# Editing an antibody Fv against an archaeal CARDB domain-containing protein

The target sequence, from a CARDB domain-containing protein of a Euryarchaeota archaeon: MAPPPGIGVPSTGTILLTLENPTSAEETVRILIDDSEVAKLTIPAGATQRASLPIGISAGPATPTSLEAVTAGGKRLQQSVTLVPGGAVPVSLRLE

The starting antibody Fv: VH: EVQLVESGAEVKKPGSSVKVSCKASGGTLSNYGITWVRQAPGQGLEWVGGFFPIRGSTNYAQKFQGRVTITADESTSTAYMELTSLTSEDTAVYYCARVDILMPFAFDPWGQGTLVTVSS VL: DIQLTQSPSSLSASVGDRVTITCQASQDIGGFLNWYQQKPGKAPNLLIYDASRLQTGVPSRFRGSGSGTDFTFTISSLQPEDIATYYCQQGYLPPYTFGQGTRLEIK

Predicted starting complex, target first:
């Protein structure tokens, strides 16, 4: 099935994620945007991982968005952000 | 290892359109973004736009807004860039590149480039 | 749009020299800066991502540093195969702009 030609989504908001693992163990973390997994990453003990997450958003001035980091052990860190077209929202999460 | 192979060189008249393809082999485009970067003869690199995997988002540099459309076909692992209303200023090599959100947002690998020449 | 200004625009150096190229962003971009090498007639090749992380397979003589607005790219001991143009690129916000490039030649 061929993709529809010539149609682009006009609006993007970006989450700039910094995820710190200050623990003594490697952590595997799933990143969810509005409950959908968009990335899975492994962060060594004591390390910091960055990610740039450009997200398609609807026309309009603001889009509420849920960002969640979930560890293999089930710990959940959640942050609500508001995305605007062409904007970036820095988010810092620290595993404990 | 993923390789990106672009379509062949094109010679176009002013006012026409061009559509360049970028096919991934040895892997898929799923979970990655695709971006297009052009380079006019003797000039630097200029970002054109991209198609990104989170909700199929797209973004284009302002100077191309309204003239460029970037799409992707996951079933064939092929991305496309169409540029309309061509002028001689659009003469350039057009590169596609894979985008990795975890690097963060570096471009690797790149296609071999597609030369588009716009002349009367 | 985020402007990236590289310095110098071109330079010549001898094999074995330490080479330094800078990239200045028009706003704070954290560490979201990448460096590419482009040889004549070829596509760019990623060297350094996330300001300072070396891409797999890239020789350790290449280094990057910096954050915020001021970034530095260094070749510790220049080799003949390092003749190329070098570009910085920001991954902070679209449009994902490039610096104007720095042409490096060997004396």
């Amino acid at each position: 099935m061929a993709p529809p030609p010539g149609i682009g989504v006009p609006s993007t908001g970006t989450i700039l994620l910094t995820l710190e693992n200050p623990t003594s163990a490697e952590e595997t973390v799933r990143i969810l945007i509005d409950d959908s997994e968009v990335a899975k990453l492994t962060i060594p003990a004591g390390a910091t991982q960055r990610a740039s997450l450009p997200i398609g958003i609807s026309a309009g001035p603001a889009t509420p968005t849920s960002l969640e980091a979930v560890t293999a052990g089930g710990k959940r860190l959640q942050q609500s952000v508001t995305l605007v077209p062409g904007g970036a929202v820095p988010v810092s999460l620290r595993l404990e | 290892e993923v390789q990106l192979v672009e379509s062949g060189a094109e010679v176009k008249k002013p006012g026409s359109s061009v559509k360049v393809s970028c096919k991934a082999s040895g892997g898929t485009l799923s979970n990655y973004g695709i971006t297009w970067v052009r380079q006019a003869p003797g000039q630097g690199l200029e970002w054109v736009g991209g198609f990104f995997p989170i909700r199929g988002s797209t973004n284009y540099a302002q100077k191309f807004q309204g003239r460029v459309t970037i799409t992707a076909d996951e079933s064939t692992s092929t991305a496309y860039m169409e540029l309309t209303s061509l002028t001689s200023e659009d003469t350039a090599v057009y590169y596609c590149a894979r985008v990795d959100i975890l690097m963060p947002f570096a471009f690797d690998p790149w296609g071999q480039g597609t030369l588009v020449t716009v002349s009367s | 749009d985020i402007q990236l200004t590289q310095s110098p625009s071109s330079l010549s150096a001898s094999v074995g020299d330490r080479v330094t190229i800078t990239c200045q962003a028009s706003q704070d971009i954290g560490g979201f800066l990448n460096w590419y090498q482009q040889k004549p007639g070829k596509a760019p090749n990623l060297l350094i991502y996330d300001a300072s992380r070396l891409q797999t397979g890239v020789p350790s003589r290449f280094r990057g540093s910096g954050s915020g607005t001021d970034f530095t790219f260094t070749i510790s001991s220049l080799q003949p195969e390092d003749i190329a143009t070098y570009y910085c690129q920001q991954g902070y916000l679209p449009p994902y702009t490039f610096g104007q490039g720095t042409r490096l030649e060997i004396k």

Numbering is sequential along each chain and follows no antibody scheme. Every structure and outcome here comes from computation, and none has been measured.

The site centers on the target strand from T48 to G56. Heavy-chain CDR-H3 lies along it, making backbone hydrogen bonds, while CDR-H2 covers a hydrophobic patch of target V38, L53 and I55 and reaches target D34 and T12. The light chain meets target L16, R50, S52 and A88.

## 1. Heavy-chain T58K

Heavy-chain T58K is predicted to leave binding about the same, so the starting design remains the running best. This CDR-H2 threonine hydrogen-bonds to target T12 through its backbone, whereas lysine only grazes T12. That bond seems to contribute little.

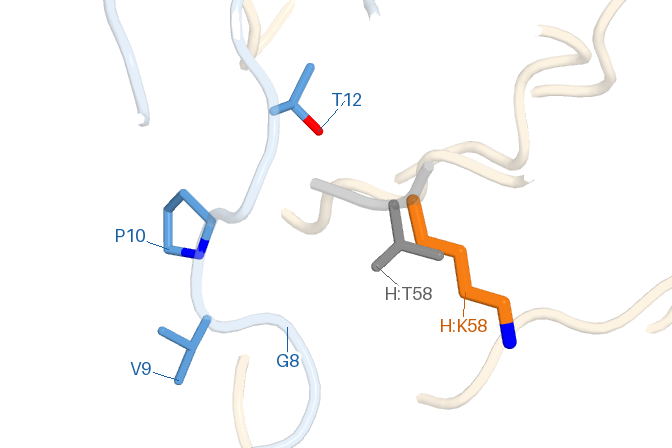
Heavy-chain T58K is shown with the old side chain in gray, the new one in orange, and target G8, V9, P10 and T12 in blue. The close-ups each come from a single predicted structure, whose polar contacts are dashed; the text follows the consensus of the predictions, so the two can differ.

## 2. Heavy-chain R55K

The heavy-chain R55K edit is computed to be neutral and is not kept. Lysine preserves the salt bridge from CDR-H2 to target D34 and the contact with target G56, and also leans on target I55. Elsewhere, heavy-chain L102 leaves target L41. Either positive side chain appears to suit the aspartate.

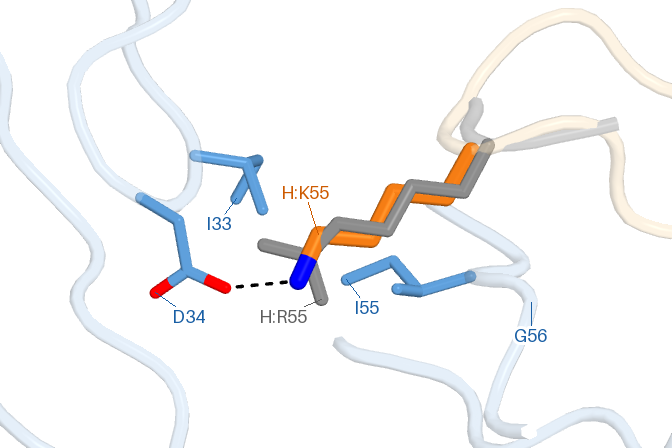
Heavy-chain R55K is shown with target I33, D34, I55 and G56.

## 3. Light-chain G31D

Light-chain G31D is predicted to destabilize the complex and is dropped. Like glycine, the CDR-L1 aspartate only brushes target R50, forming no salt bridge. Heavy-chain L102 gains contact with target Q49, but light-chain F32 and G91 lose their hold on target S52, and heavy-chain I101 leaves target L53. The cost may come from this looser fit along the central strand.

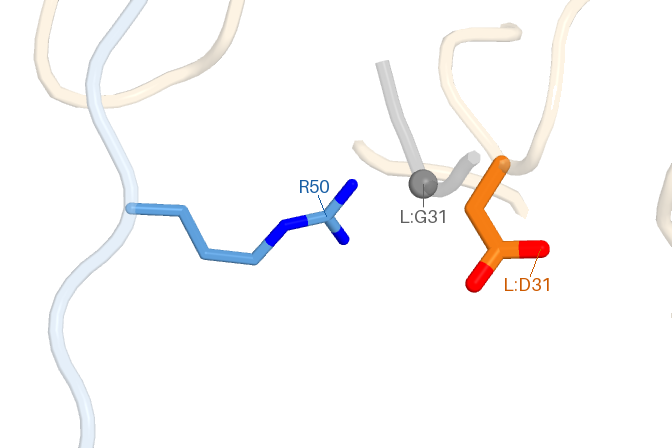
Light-chain G31D is shown beside target R50.

## 4. Light-chain L93K

With light-chain L93K, the variant is predicted to bind better and becomes the running best. Leucine in CDR-L3 rests against target G87 and A88, while lysine hydrogen-bonds to the backbone of target G86. A long side chain ending in an amine plausibly suits this loop's exposed carbonyl.

Wider shifts may also matter. Light-chain Y92 gains contacts with target S52 and A88, heavy-chain N59 replaces T58 in bonding to target T12, and heavy-chain I54 loses its backbone bond to target G56.

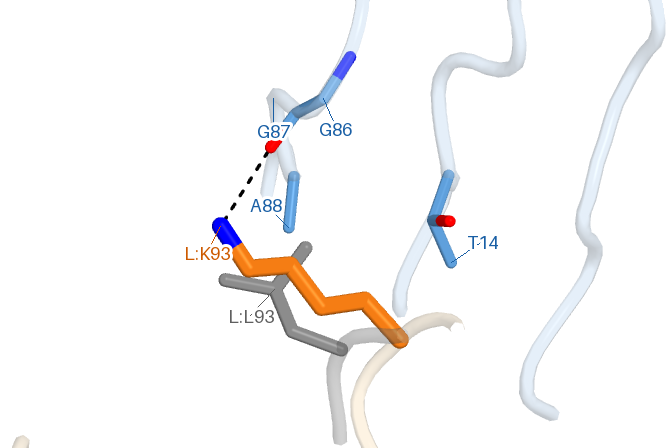
Light-chain L93K is shown with target T14, G86, G87 and A88.

## 5. Heavy-chain F105T

Heavy-chain F105T makes no clear difference to predicted binding and is not carried forward. The CDR-H3 ring lies against target S52 and P54, and threonine trades that packing for a hydrogen bond to S52. Heavy-chain I54 regains its bond to target G56 as heavy-chain N59 loses its bond to target T12. An aromatic ring seems optional here.

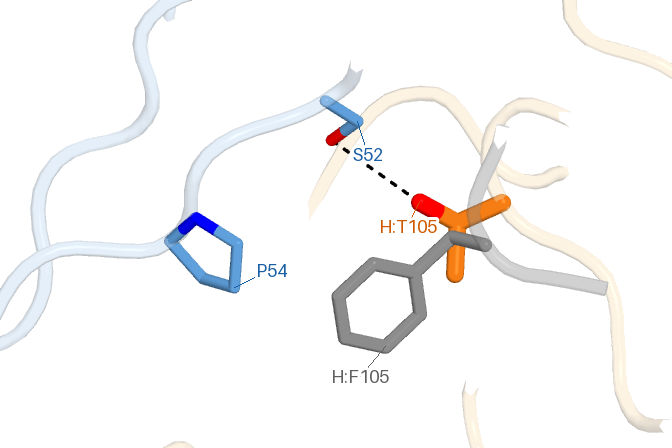
Heavy-chain F105T is shown with target S52 and P54.

## 6. Heavy-chain R55F and S57I, light-chain Y92F

Together, heavy-chain R55F and S57I and light-chain Y92F are computed to be neutral, and the running best stands. Heavy-chain F55 gives up the salt bridge to target D34 and settles on target V38, L53, P54 and I55, with heavy-chain I57 also meeting P54. Light-chain F92 keeps target L16 and A88 but loses the backbone bond to target S52. New hydrophobic contact may offset the lost polar bonds.

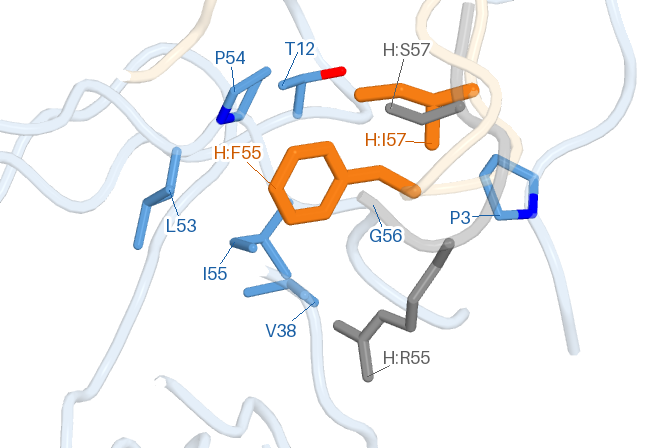
Heavy-chain R55F and S57I are shown with target residues including V38, L53, P54 and I55.

## 7. Light-chain D50G

Light-chain D50G is computed to be strongly unfavorable and is discarded. The CDR-L2 aspartate forms a salt bridge with target R50, while glycine makes no lasting contact with the target. No other contact changes, so the likely cause is that the arginine loses its charge partner.

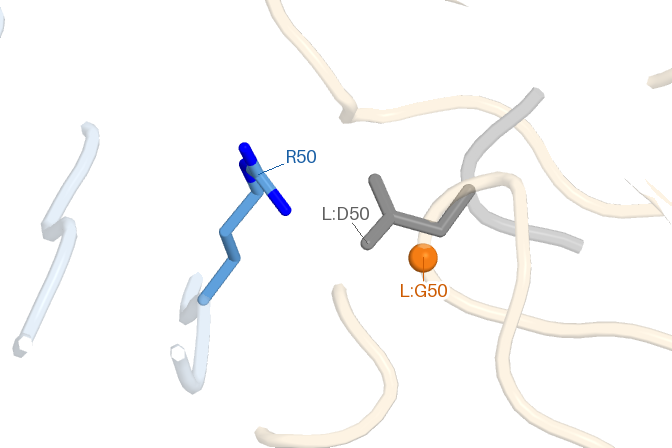
Light-chain D50G is shown beside target R50.

## 8. Light-chain Y92Q

The light-chain Y92Q variant is predicted to bind worse, so tyrosine stays. Glutamine retains the CDR-L3 contact with target L16 and the backbone bond to target S52, but no longer reaches target A88. Its polar amide is probably a poorer cover than a ring for this nonpolar surface.

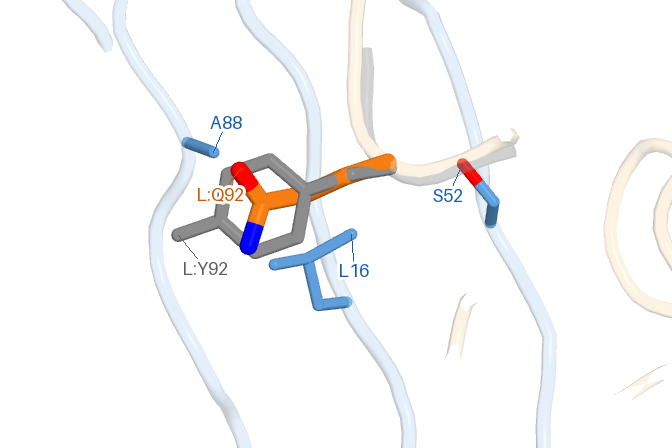
Light-chain Y92Q is shown with target L16, S52 and A88.

## 9. Light-chain F32Y

Light-chain F32Y is predicted neither to stabilize nor to destabilize the complex and is not kept. Both CDR-L1 rings sit against target L16 and S52, and tyrosine adds contact with target R50. There appears to be room for the hydroxyl, but no benefit from it.

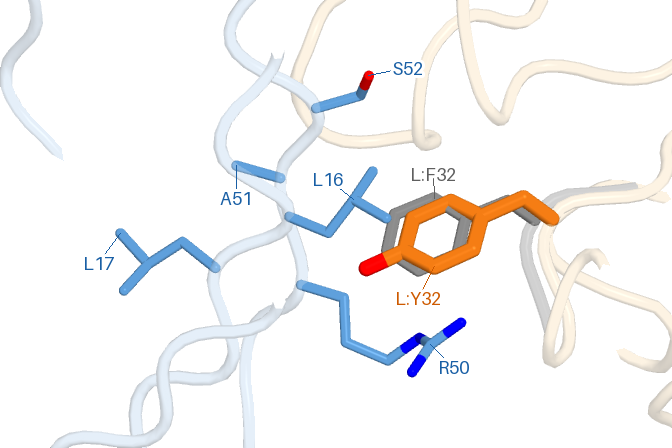
Light-chain F32Y is shown with target L16, L17, R50, A51 and S52.

## 10. Heavy-chain I101M

Heavy-chain I101M is computed to be favorable and joins light-chain L93K in the running best. Methionine keeps the CDR-H3 backbone bond to target S52 and the contact with target L53, and extends to target P54. Its longer, unbranched side chain may follow this hydrophobic stretch more closely. Nearby, heavy-chain R55 exchanges a hydrogen bond to target G56 for contact with target I55.

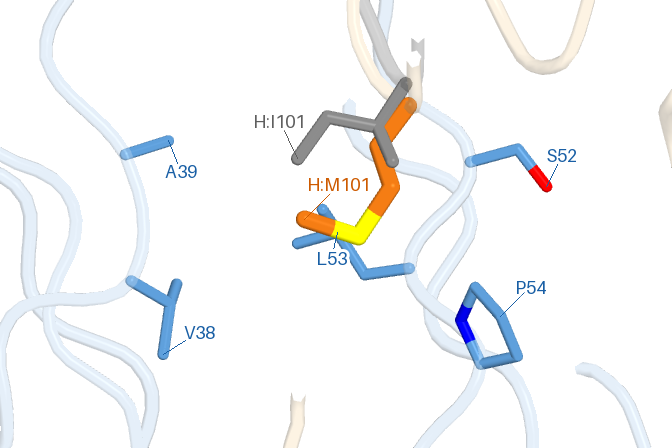
Heavy-chain I101M is shown with target V38, A39, S52, L53 and P54.

## 11. Heavy-chain G56S and S57R, light-chain G31S

Combining heavy-chain G56S and S57R with light-chain G31S is predicted to destabilize the complex, and none is kept. Heavy-chain position 56 has no stable target contact either way. Heavy-chain R57 loses serine's hydrogen bond to target T12 and only skims target P10. Light-chain S31 gains a hydrogen bond to target R50, and the heavy chain adds contacts elsewhere. Losing the T12 bond or glycine's flexibility could outweigh those gains, but the edits are not tested separately.

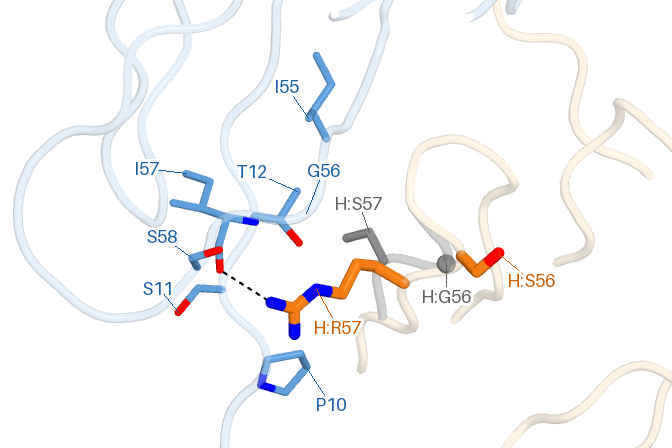
Heavy-chain S57R and G56S are shown with target residues including P10, T12, I55 and G56.

## 12. Light-chain G31D, D50Y and Y92H

With light-chain G31D, D50Y and Y92H, the variant is predicted to bind far worse and is set aside. Light-chain Y50 lies against target R50 and hydrogen-bonds to it, but cannot form the salt bridge. Light-chain H92 loses target A88, and light-chain D31 has no lasting target contact. Heavy-chain P104 also leaves target R50, and light-chain R53 loses its bond to target T48. Variant 7 makes the missing salt bridge the main suspect, although G31D is also computed to be unfavorable alone.

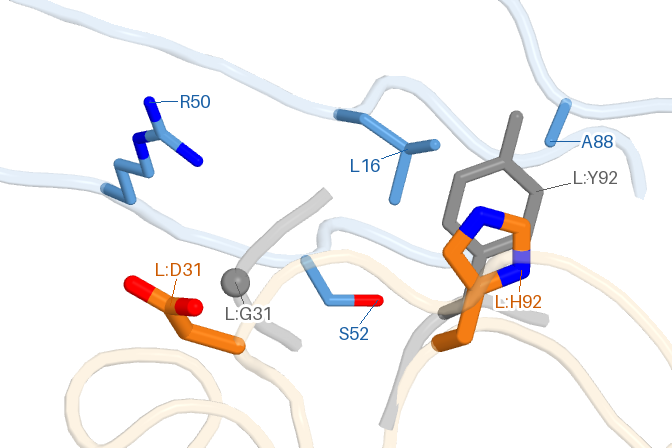
Light-chain Y92H and G31D are shown with target L16, R50, S52 and A88.

## 13. Light-chain F32Y, Y92F and K93L

The set of light-chain F32Y, Y92F and K93L is computed to be unfavorable, leaving the running best unchanged. Light-chain Y32 adds a hydrogen bond to the backbone of target A51, but light-chain F92 loses target A88 and S52, and light-chain L93 cannot bond to target G86. Undoing variant 4 is a plausible cause, though Y92F may share in it.

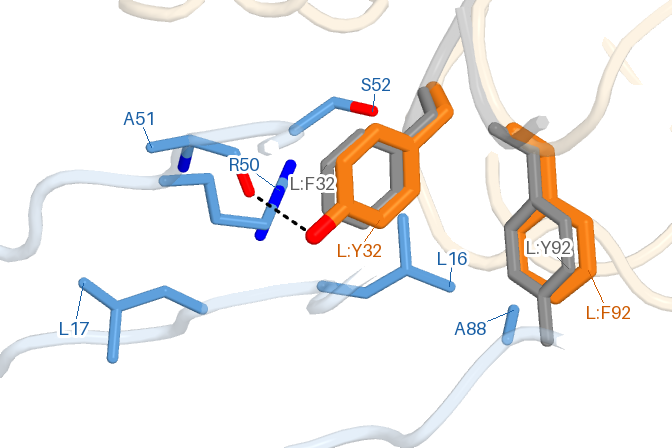
Light-chain F32Y and Y92F are shown with target residues including L16, A51, S52 and A88.

## 14. Heavy-chain T58G, light-chain F32Y and P94R

Heavy-chain T58G with light-chain F32Y and P94R is predicted to destabilize the complex greatly and is dropped. Heavy-chain G58 loses the backbone bond to target T12, and light-chain R94, like proline, makes only glancing contacts. Light-chain Y32 and Y92 both release target S52, and light-chain K93 loses its bond to target G86. Removing the proline may relax the shape of CDR-L3, but no variant isolates that edit.

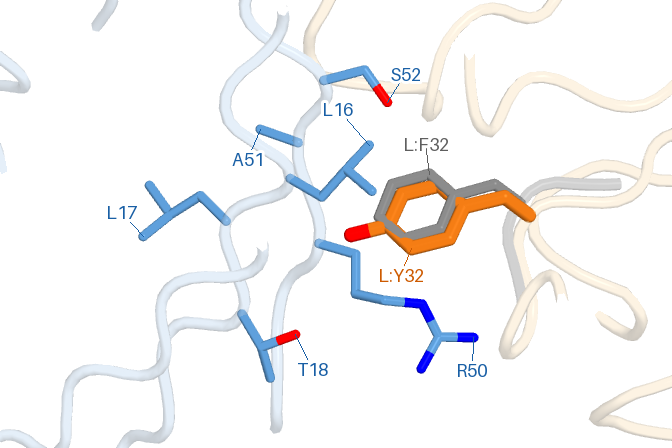
Light-chain F32Y is shown with target residues including L16, R50, A51 and S52.

## 15. Heavy-chain S57N and F105L, light-chain G91A

Heavy-chain S57N and F105L with light-chain G91A are predicted to stabilize the complex, and all three enter the running best. Heavy-chain N57 keeps serine's hydrogen bond to target T12, adds one to the backbone of target P54, and nestles against target T12, I55 and G56. Heavy-chain L105 still covers target S52 and P54, and light-chain A91 retains its backbone bond to S52. Target S52 also gains contact with heavy-chain P104 and loses its bond to light-chain Y92.

The asparagine amide, bridging two target strands, offers the most visible explanation, but the credit belongs to the three edits together.

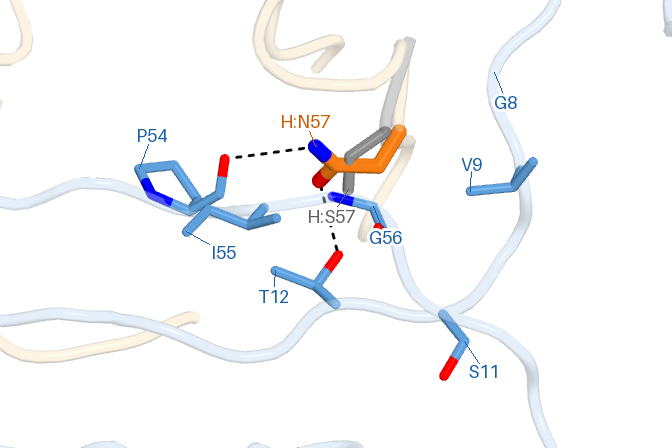
Heavy-chain S57N is shown with target residues including T12, P54, I55 and G56.

## 16. Light-chain Y92I

The light-chain Y92I variant is predicted to bind about as well as the running best and is not adopted. Isoleucine keeps target L16 and loses target A88, while heavy-chain T58 loses its bond to target T12. Glutamine also loses A88 in variant 8, on an earlier background, so the contrast suggests that nonpolar contact with L16 matters more than reaching A88.

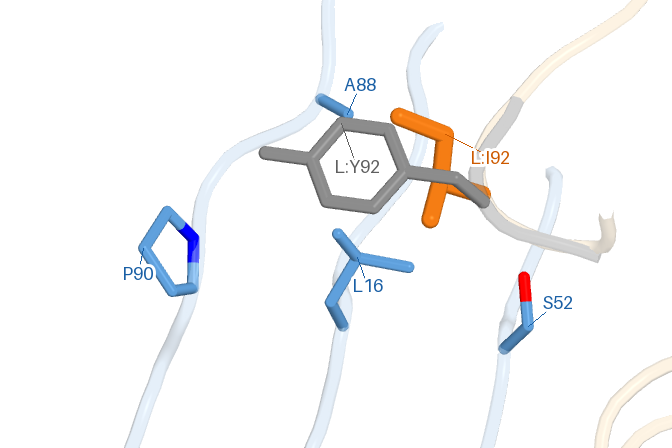
Light-chain Y92I is shown with target L16, S52, A88 and P90.

## 17. Heavy-chain P104F, light-chain D50S and P94Y

Together, heavy-chain P104F and light-chain D50S and P94Y are computed to be highly unfavorable, and none is kept. Light-chain S50 offers target R50 a hydrogen bond in place of the salt bridge. Heavy-chain F104 trades target S52 for Q49, light-chain Y94 meets target T12 and G86, and heavy-chain F51 leaves target G6 to G8. The lost charge pair is again a likely cause, though replacing two loop prolines may add to the cost.

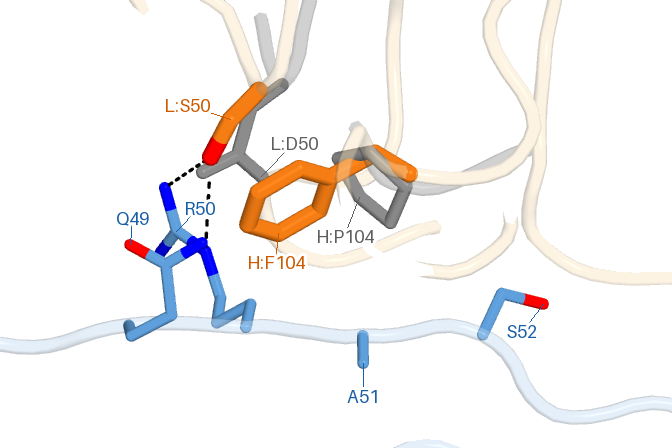
Heavy-chain P104F and light-chain D50S are shown with target Q49, R50, A51 and S52.

## 18. Heavy-chain F51H

Heavy-chain F51H leaves predicted binding essentially unchanged, so phenylalanine stays. The CDR-H2 phenyl ring lies against target G6, I7 and G8, while histidine holds no lasting contact. Heavy-chain G56 and T58 also lose their backbone bonds to target V9. This glycine-rich target loop may be too mobile for its contacts to count for much.

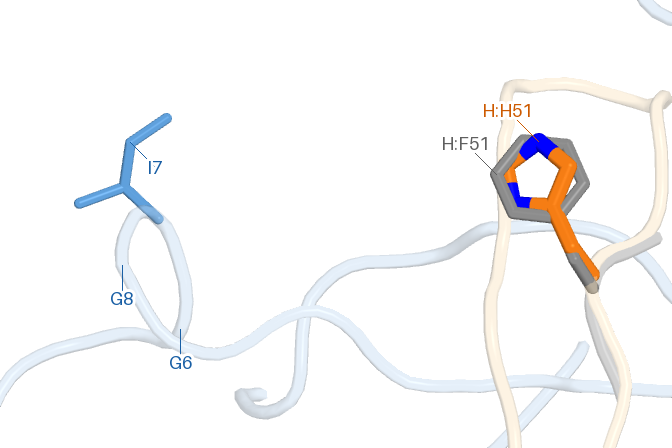
Heavy-chain F51H is shown with target G6, I7 and G8.

## The final design

Variant 15 is the best overall and is predicted to bind far better than the start, with a confidently modelled interface. It carries heavy-chain S57N, I101M and F105L and light-chain G91A and L93K.

Its sequence: VH: EVQLVESGAEVKKPGSSVKVSCKASGGTLSNYGITWVRQAPGQGLEWVGGFFPIRGNTNYAQKFQGRVTITADESTSTAYMELTSLTSEDTAVYYCARVDMLMPLAFDPWGQGTLVTVSS VL: DIQLTQSPSSLSASVGDRVTITCQASQDIGGFLNWYQQKPGKAPNLLIYDASRLQTGVPSRFRGSGSGTDFTFTISSLQPEDIATYYCQQAYKPPYTFGQGTRLEIK

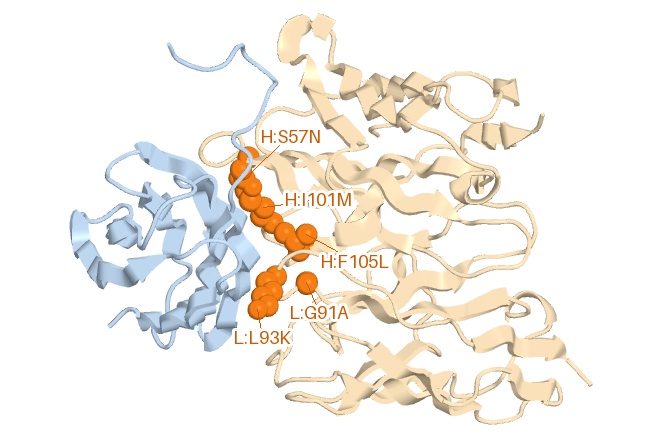
The whole final complex is shown with the target in pale blue, the binder in pale orange, and the side chains that differ from the start as orange spheres.

## What this target wants from a binder

The predictions most clearly favor aspartate at light-chain 50, paired with target R50. Every variant without it is predicted to bind far worse, even where a neutral hydrogen bond remains.

Along the central strand, they favor keeping the backbone bonds from heavy-chain 101 and light-chain 91 to target S52, with a flexible hydrophobic methionine at heavy-chain 101 over target L53 and P54. Asparagine at heavy-chain 57, linking target T12 and P54, is favored in company with heavy-chain L105 and light-chain A91. Over target L16, the predictions favor keeping a ring at light-chain 32 and an aromatic or aliphatic side chain at light-chain 92. Lysine is preferred to leucine at light-chain 93, although in the final model it rests on target A88 without its earlier bond to G86.

Heavy-chain 51, 55, 58 and 105 each tolerate the single edit tried. The changes to avoid, as predicted, are removing the acid at light-chain 50, adding one at light-chain 31, and placing glutamine at light-chain 92. Arginine at heavy-chain 57 and replacements of light-chain P94 or heavy-chain P104 also call for caution, though that evidence comes only from combined edits.